The binder covered a broad surface of very-short-patch-repair endonuclease: an N-terminal helix with exposed hydrophobic side chains, a β-strand available for pairing, and an aromatic loop leading into a helix rich in lysine and arginine. All structures and binding effects described here were predicted by computation, and none was measured experimentally.

Target sequence: MLSKKLIYQMRSELLSHITDAEIATGNNCARLGYKVIYQQPITTGRKLYFADIYLPDIKTIVECDGGYHFTAKQRRKDGNRSAGIWRLGYHVVRLSNHDARDINKVKAKIDMILRKARGRR

Starting 65-residue minibinder: RYWAETDDDEDAGPDEFSIILFKEVTDPDGETRVLRADIVFDEDDLDAAAKAFKAAVKELDEAAQ

Predicted structure:
Amino acid sequence: MLSKKLIYQMRSELLSHITDAEIATGNNCARLGYKVIYQQPITTGRKLYFADIYLPDIKTIVECDGGYHFTAKQRRKDGNRSAGIWRLGYHVVRLSNHDARDINKVKAKIDMILRKARGRR
Amino acid sequence: RYWAETDDDEDAGPDEFSIILFKEVTDPDGETRVLRADIVFDEDDLDAAAKAFKAAVKELDEAAQ
């Protein structure tokens, strides 16, 4: 189990490099009425992951990316991480940097994930 | 953009953690790529771990130039 002190020191360093895209995404989430936490540490056993944006009111992680490609090894690790996060009851919304700037697309993706989590379509 | 996660495929010892630090870089062509730095932490030396993480962030920031 990693020390909370070390985890928060790492978070502080990541926050000092927060991007305009992350801020824009968080602002759209805030305009929708959600509290927003940037670089939220998520622990799953011995694993640690810093979520770009965390919406605690709905236990939802929002991740923005530029469409990069991973190796097969990294894709497998992403799958294992997502499964662990799901077992803890977190929802995950993934948005492109483009879509994250459109508050209507952000809202639609969040609403869809919450509906699926409740077993509704 | 930076993000970090543990690397559970590392050959780290039982009292060590491995962290991968990633940096997203968009080239002028619009292509996005990811730089990475692998850092092994000793849970018992928190000051060294914090310095190593900060140094890795600086290393990736400089490599993106």

The binder's first strand paired with target Leu48 and Phe50, the acidic loop after it met target Lys47 and Lys77, and its helix lay along the target's N-terminal helix. Each round applied one or two swaps to the template, meaning the best design so far.

## Round 1: E5R and F53Y

Together, E5R and F53Y appeared highly detrimental to predicted binding. Binder Glu5, in the first strand, had formed a salt bridge with target Arg81, while the helix residue Phe53 had rested on target Met10, Glu13 and Leu14. The variant could not be placed reliably. Charge repulsion or a poorly accommodated hydroxyl might have been responsible, but the swaps were not tested separately.

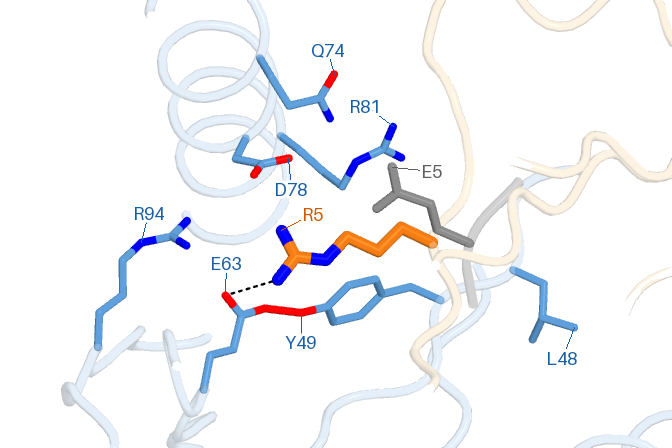
E5R near target Tyr49, Asp78 and Arg81, with the old side chain gray, the new one orange and target residues blue. Here and below, any dashes link polar atoms that lie close in one sampled model; some don't hold up in repeat predictions, and the text doesn't count them.

## Round 2: E43R

In terms of predicted binding, E43R made the binder far inferior to the template. Glu43, in a binder loop, had only grazed target Met1 and Arg46, and the variant had no dependable binding geometry. Repulsion from Arg46 was plausible, though such faint contacts did not explain so large a loss.

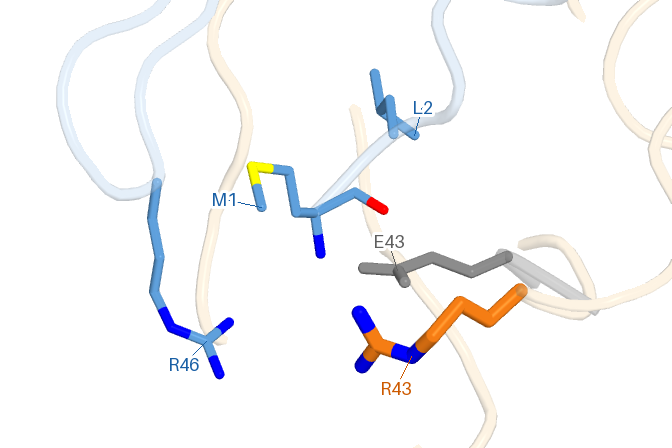
E43R beside target Met1, Leu2 and Arg46.

## Round 3: W3D

Relative to the template, W3D gave a poorer predicted binder. Trp3, in the binder's first strand, had lain against target Tyr68 and Phe70. The variant's placement was uncertain, but a small, charged aspartate was probably a poor substitute for a broad ring on this aromatic patch.

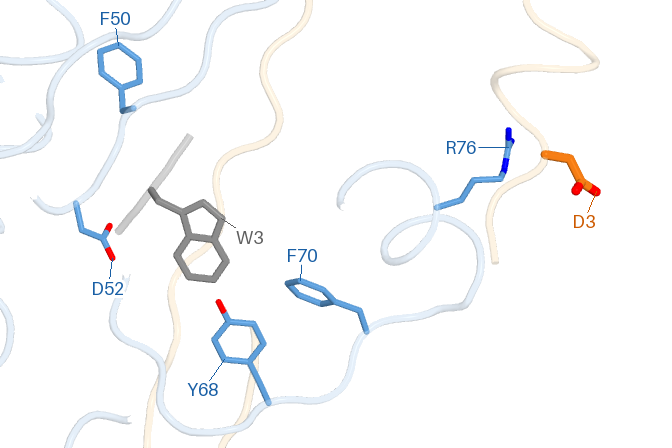
W3D overlaid on the template's pose, near target Phe50, Asp52, Tyr68 and Phe70.

## Round 4: D8R

In the D8R variant, predicted recognition of the target was much poorer. Asp8, in the binder's acidic loop, had made a salt bridge with target Lys47. No convincing complex emerged with arginine, which presumably turned that attraction into repulsion.

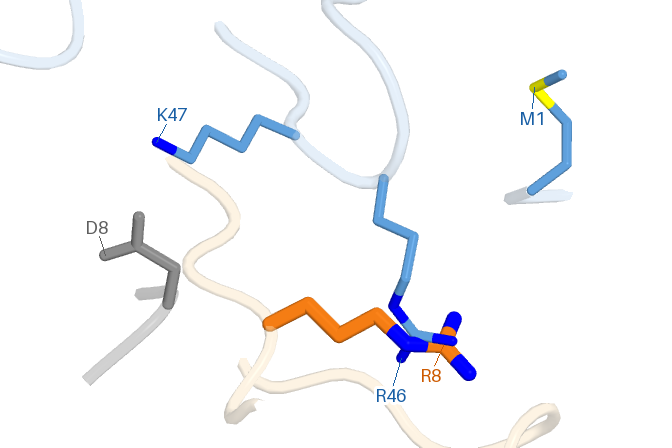
D8R overlaid on the template's pose, near target Met1, Arg46 and Lys47.

## Round 5: E16K and V34M

With E16K and V34M introduced, predicted affinity fell. Binder Glu16, in the second strand, had hydrogen-bonded through its backbone to target Arg46, and Val34, in the third, had touched target Tyr68 and Phe70. Lysine may have been unwelcome near arginine, or methionine may have crowded the rings. With no reliable model of the complex, the cause remained open.

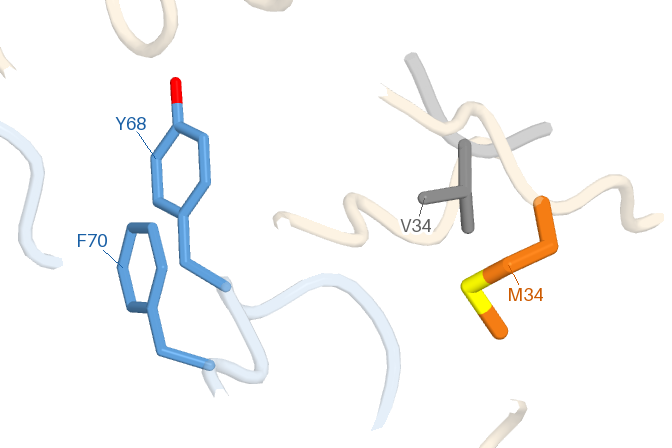
V34M beside target Tyr68 and Phe70.

## Round 6: P14W

P14W appeared detrimental to modelled binding, so the starting design remained the template. Binder Pro14 had made a backbone hydrogen bond to target Arg46, and the variant's contacts could not be assigned. Proline restricts the backbone, so its replacement may have loosened this loop.

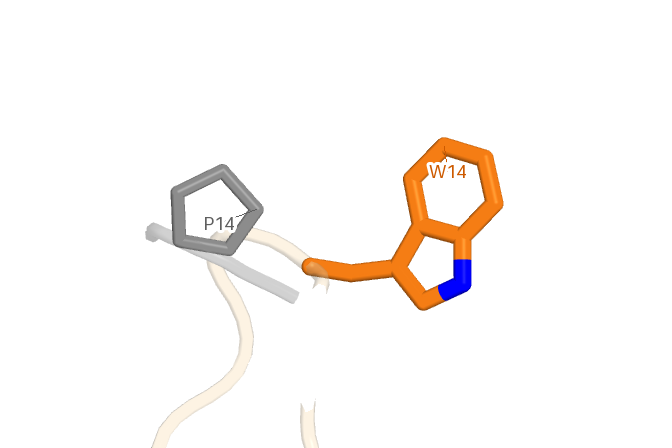
P14W overlaid on the template's pose, with no target residue close enough to draw.

## Round 7: V57F

In terms of binding the target, V57F was predicted to make the binder superior to the template. Val57, on the binder's helix, had touched target Glu13 and His17. Phenylalanine kept both and also reached target Leu14, probably filling the space between the helices more completely.

Binder Ala4 also gained contact with target Leu14, while Arg1 lost its contact with target Glu22 and Tyr2 its backbone hydrogen bond to target Gln39. V57F was carried forward.

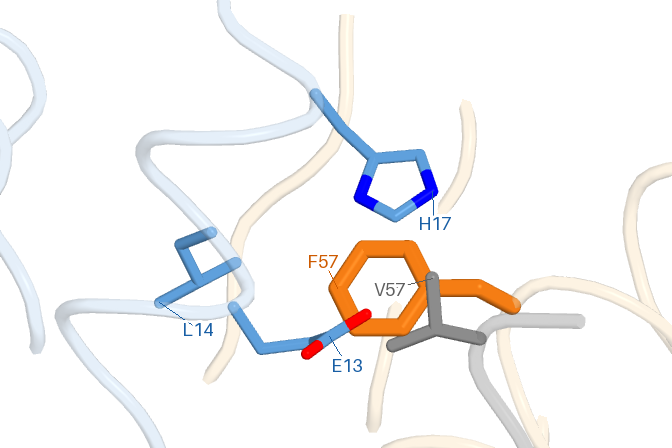
V57F against target Glu13, Leu14 and His17.

## Round 8: A49G and A50L

Relative to the template, A49G with A50L produced a better predicted binder. On the binder's helix, Ala49 had rested on target Leu6, while Ala50 had scarcely reached target Leu6 and Gln9. Afterwards Gly49 made no lasting contact, but Leu50 packed against both. Binder Leu46 drew away from target Ser3 and Leu6, and Glu43 gained packing on target Met1.

Leucine's longer reach was a plausible source of the gain, although neither swap was isolated. Both entered the template.

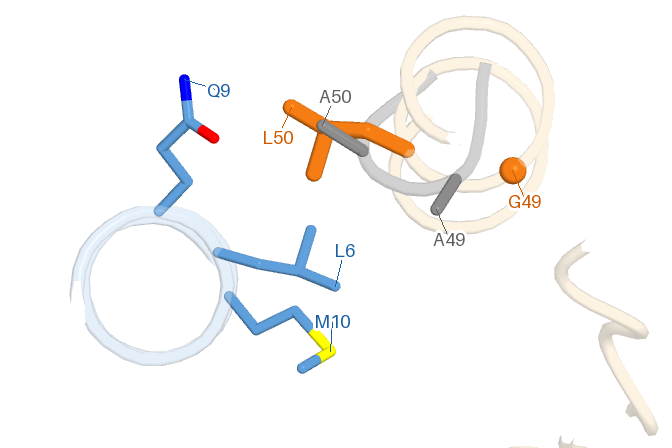
A50L and A49G beside target Leu6, Gln9 and Met10.

## Round 9: R1M and D9E

In the variant carrying R1M and D9E, computed recognition of the target was poorer. Binder Arg1 had formed a salt bridge with target Asp52 and a hydrogen bond to the backbone of target Cys64, whereas methionine merely leaned on target Glu22 and Cys64. Binder Asp9 had touched target Lys73 and paired with Lys77. Glutamate still touched Lys77, but without the salt bridge.

Binder Trp3 also shifted from target Tyr68 and Phe70 to His69. Any of these losses could have contributed.

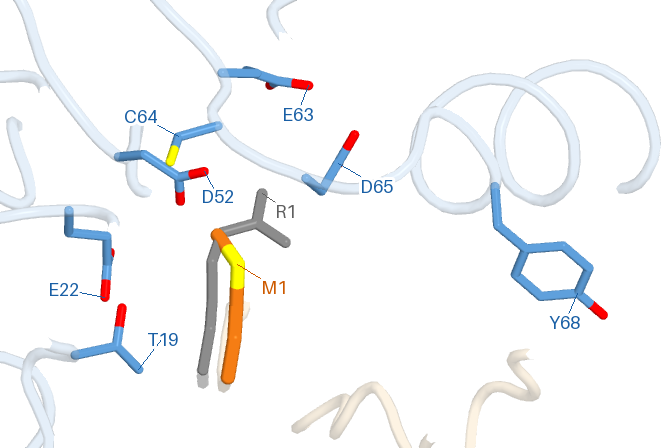
R1M among target Glu22, Asp52, Cys64 and Tyr68.

## Round 10: F53I and F57P

With F53I and F57P introduced, expected affinity fell sharply. These binder phenylalanines had together covered target Met10, Glu13, Leu14 and His17, and the variant found no well-defined position. Both swaps removed aromatic surface, and proline, lacking a backbone amide hydrogen, may also have disrupted the binder's helix.

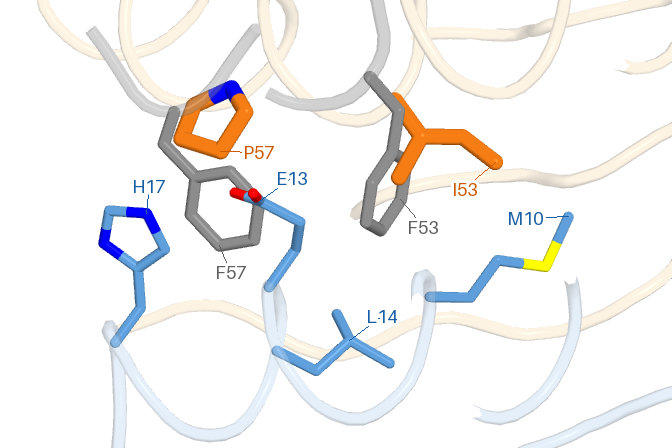
F53I and F57P facing target Met10, Glu13, Leu14 and His17.

## Round 11: E43G

E43G appeared harmful to predicted binding. In this template, binder Glu43 lay against target Met1 and hydrogen-bonded to its backbone, whereas glycine made no persistent contact. Other contacts shifted both ways: binder Phe41 gained target Leu2, for example, while Asp9 lost its packing on target Lys73 and Lys77. Together with round 2, this suggested that the acidic side chain was useful here, though glycine could also have loosened the loop.

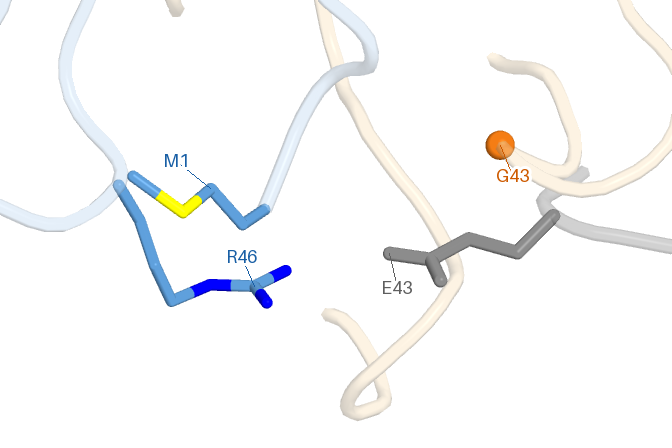
E43G near target Met1 and Arg46.

## Round 12: A12V and L46E

For binding the target, A12V with L46E was predicted to be superior to the template. Binder position 12, in a loop, had no lasting target contact before or after. At the start of the binder's helix, Leu46 had only brushed target Leu6. Glu46 packed against it and hydrogen-bonded to the side chain and backbone of target Ser3.

Carboxylates suit the exposed amides and hydroxyls where a helix begins, as the target's did here, which may explain the gain, although the swaps were not separated. Binder Pro14 and Phe17 also regained contact with target Arg46. Both swaps were kept.

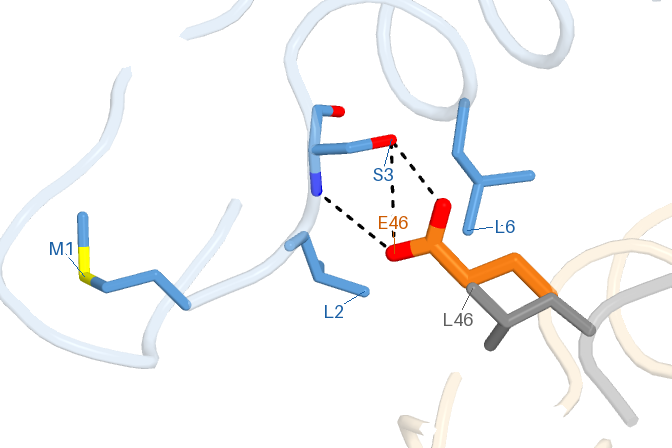
L46E beside target Met1, Leu2, Ser3 and Leu6.

## Round 13: F17I

Relative to the template, F17I made a poorer binder in the predictions. Phe17, in the binder's second strand, had spanned target Met1, Leu2 and Arg46, but isoleucine reached only Leu2. The backbone hydrogen bonds from binder Pro14 and Glu16 to target Arg46 also disappeared, suggesting that the ring had helped to position that arginine.

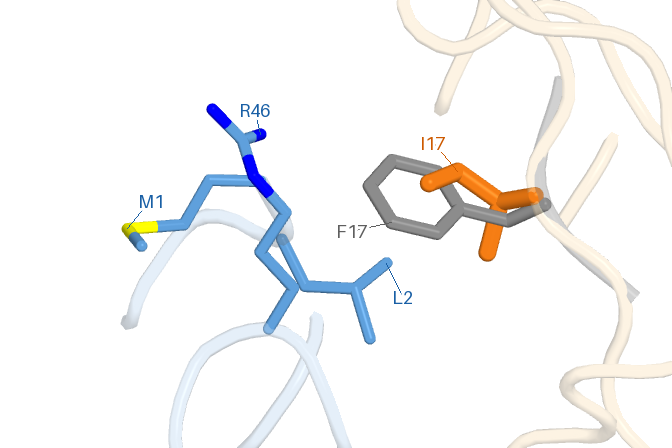
F17I against target Met1, Leu2 and Arg46.

## Round 14: V40I

In the V40I variant, predicted recognition of the target was essentially intact. Neither valine nor isoleucine at this position in the binder's third strand engaged the target consistently, so the extra carbon probably had little to act on. The swap was not kept.

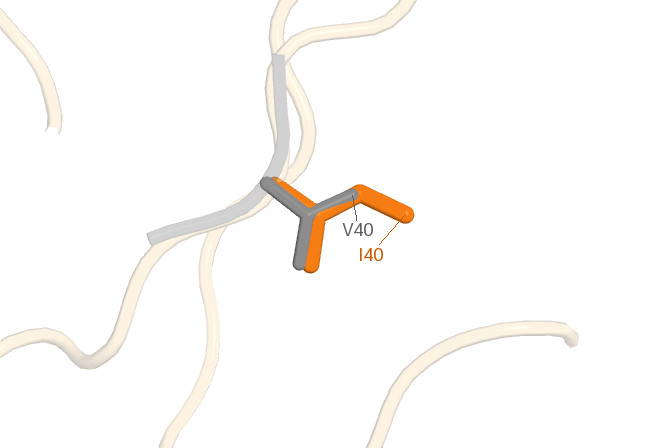
V40I, with no target residue near enough to be shown.

## Round 15: F57L

With F57L introduced, modelled affinity fell. Leucine kept binder Phe57's contacts with target Glu13 and His17 but, like the original valine, missed Leu14. Binder Ala4 also lost target Leu14, and Trp3 lost target Tyr68. A new hydrogen bond from binder Asp61 to target His17 apparently did not compensate. Position 57 seemed to need the ring's reach as well as its hydrophobicity.

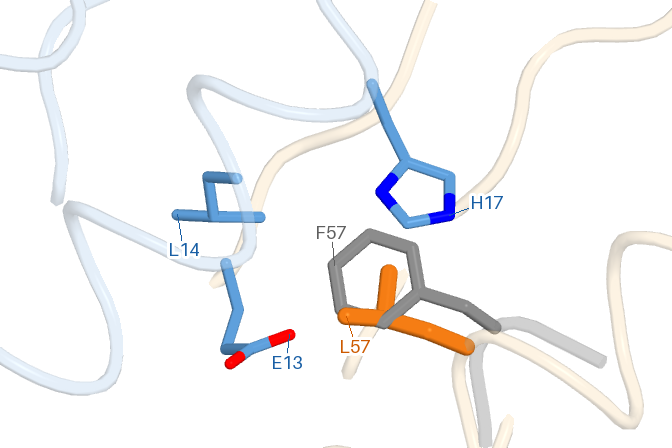
F57L against target Glu13, Leu14 and His17.

## Round 16: G13P and A63L

G13P and A63L together appeared inconsequential for predicted binding. Neither binder position, 13 in a loop or 63 near the helix's end, held a stable target contact before or after. The template stayed unchanged.

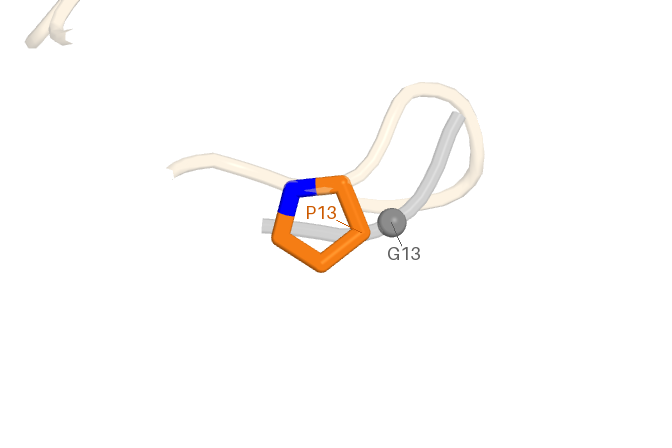
G13P, with no target residue within drawing distance.

## Round 17: D7Y

In terms of computed binding, D7Y left the binder inferior to the template. Asp7, in the binder's acidic loop, had formed a salt bridge with target Lys77. Tyrosine lay against that lysine and hydrogen-bonded to target Lys73, but these neutral contacts seemed to be worth less than the charge pair on so basic a surface.

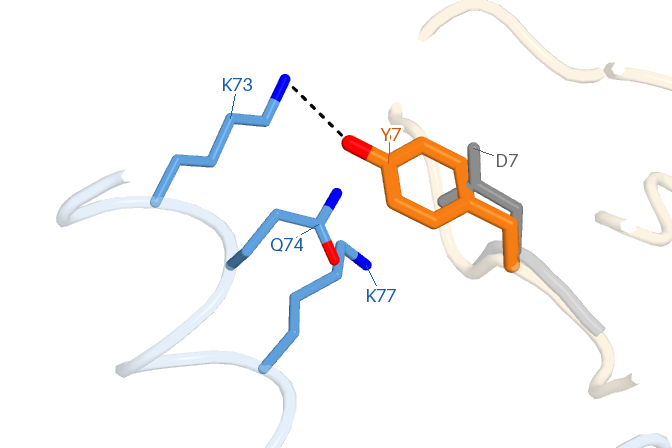
D7Y near target Lys73, Gln74 and Lys77.

## Round 18: F17L and E43P

Relative to the template, F17L with E43P yielded a poorer predicted binder. Like isoleucine before it, binder Leu17 kept target Leu2 but lost Met1 and Arg46. Binder Glu43 had by now formed a salt bridge with target Arg46, whereas proline made no sustained contact, and binder Pro14 lost its hydrogen bond to the same arginine. A looser hold on Arg46 was a likely cause, to which either swap could have contributed.

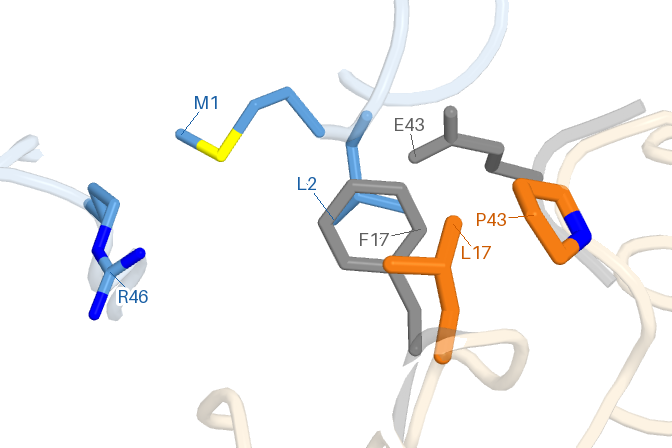
F17L and E43P around target Met1, Leu2 and Arg46.

## The resulting design

The best design carried A12V, L46E, A49G, A50L and V57F. It was predicted to bind far better than the starting design, with a confidently modelled interface.

Final sequence: RYWAETDDDEDVGPDEFSIILFKEVTDPDGETRVLRADIVFDEDDEDAGLKAFKAAFKELDEAAQ

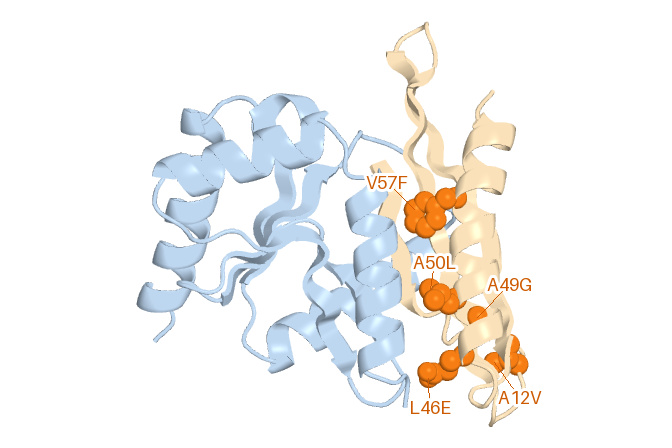
The whole final complex, with the target pale blue, the binder pale orange and side chains that differ from the start as orange spheres.

## What this target wants

Along the target's N-terminal helix, the predictions favored large hydrophobic side chains on an unbroken binder helix. The clearest case was binder Phe57, which reached target Leu14 where valine and leucine did not. Binder Phe53, Leu50 on target Leu6 and Gln9, and the polar Glu46 at target Ser3 completed this face, though their support came from paired swaps.

Along the paired strand, binder Ala4 and Thr6 supplied backbone hydrogen bonds, and Trp3 was preferred to aspartate beside target Tyr68. The target's basic residues favored acidic partners: binder Asp7 for Lys77, Asp8 for Lys47 and, less certainly, Glu5 for Arg81. Target Asp52 probably favored binder Arg1. Around target Arg46, the preferred arrangement combined binder Phe17, Glu43 and Pro14.

The predictions argued against reversing or removing those charges, shrinking the aromatic residues at binder positions 3, 17 and 57, and probably placing proline within the contacting helix. Swaps confined to positions away from the interface made little difference.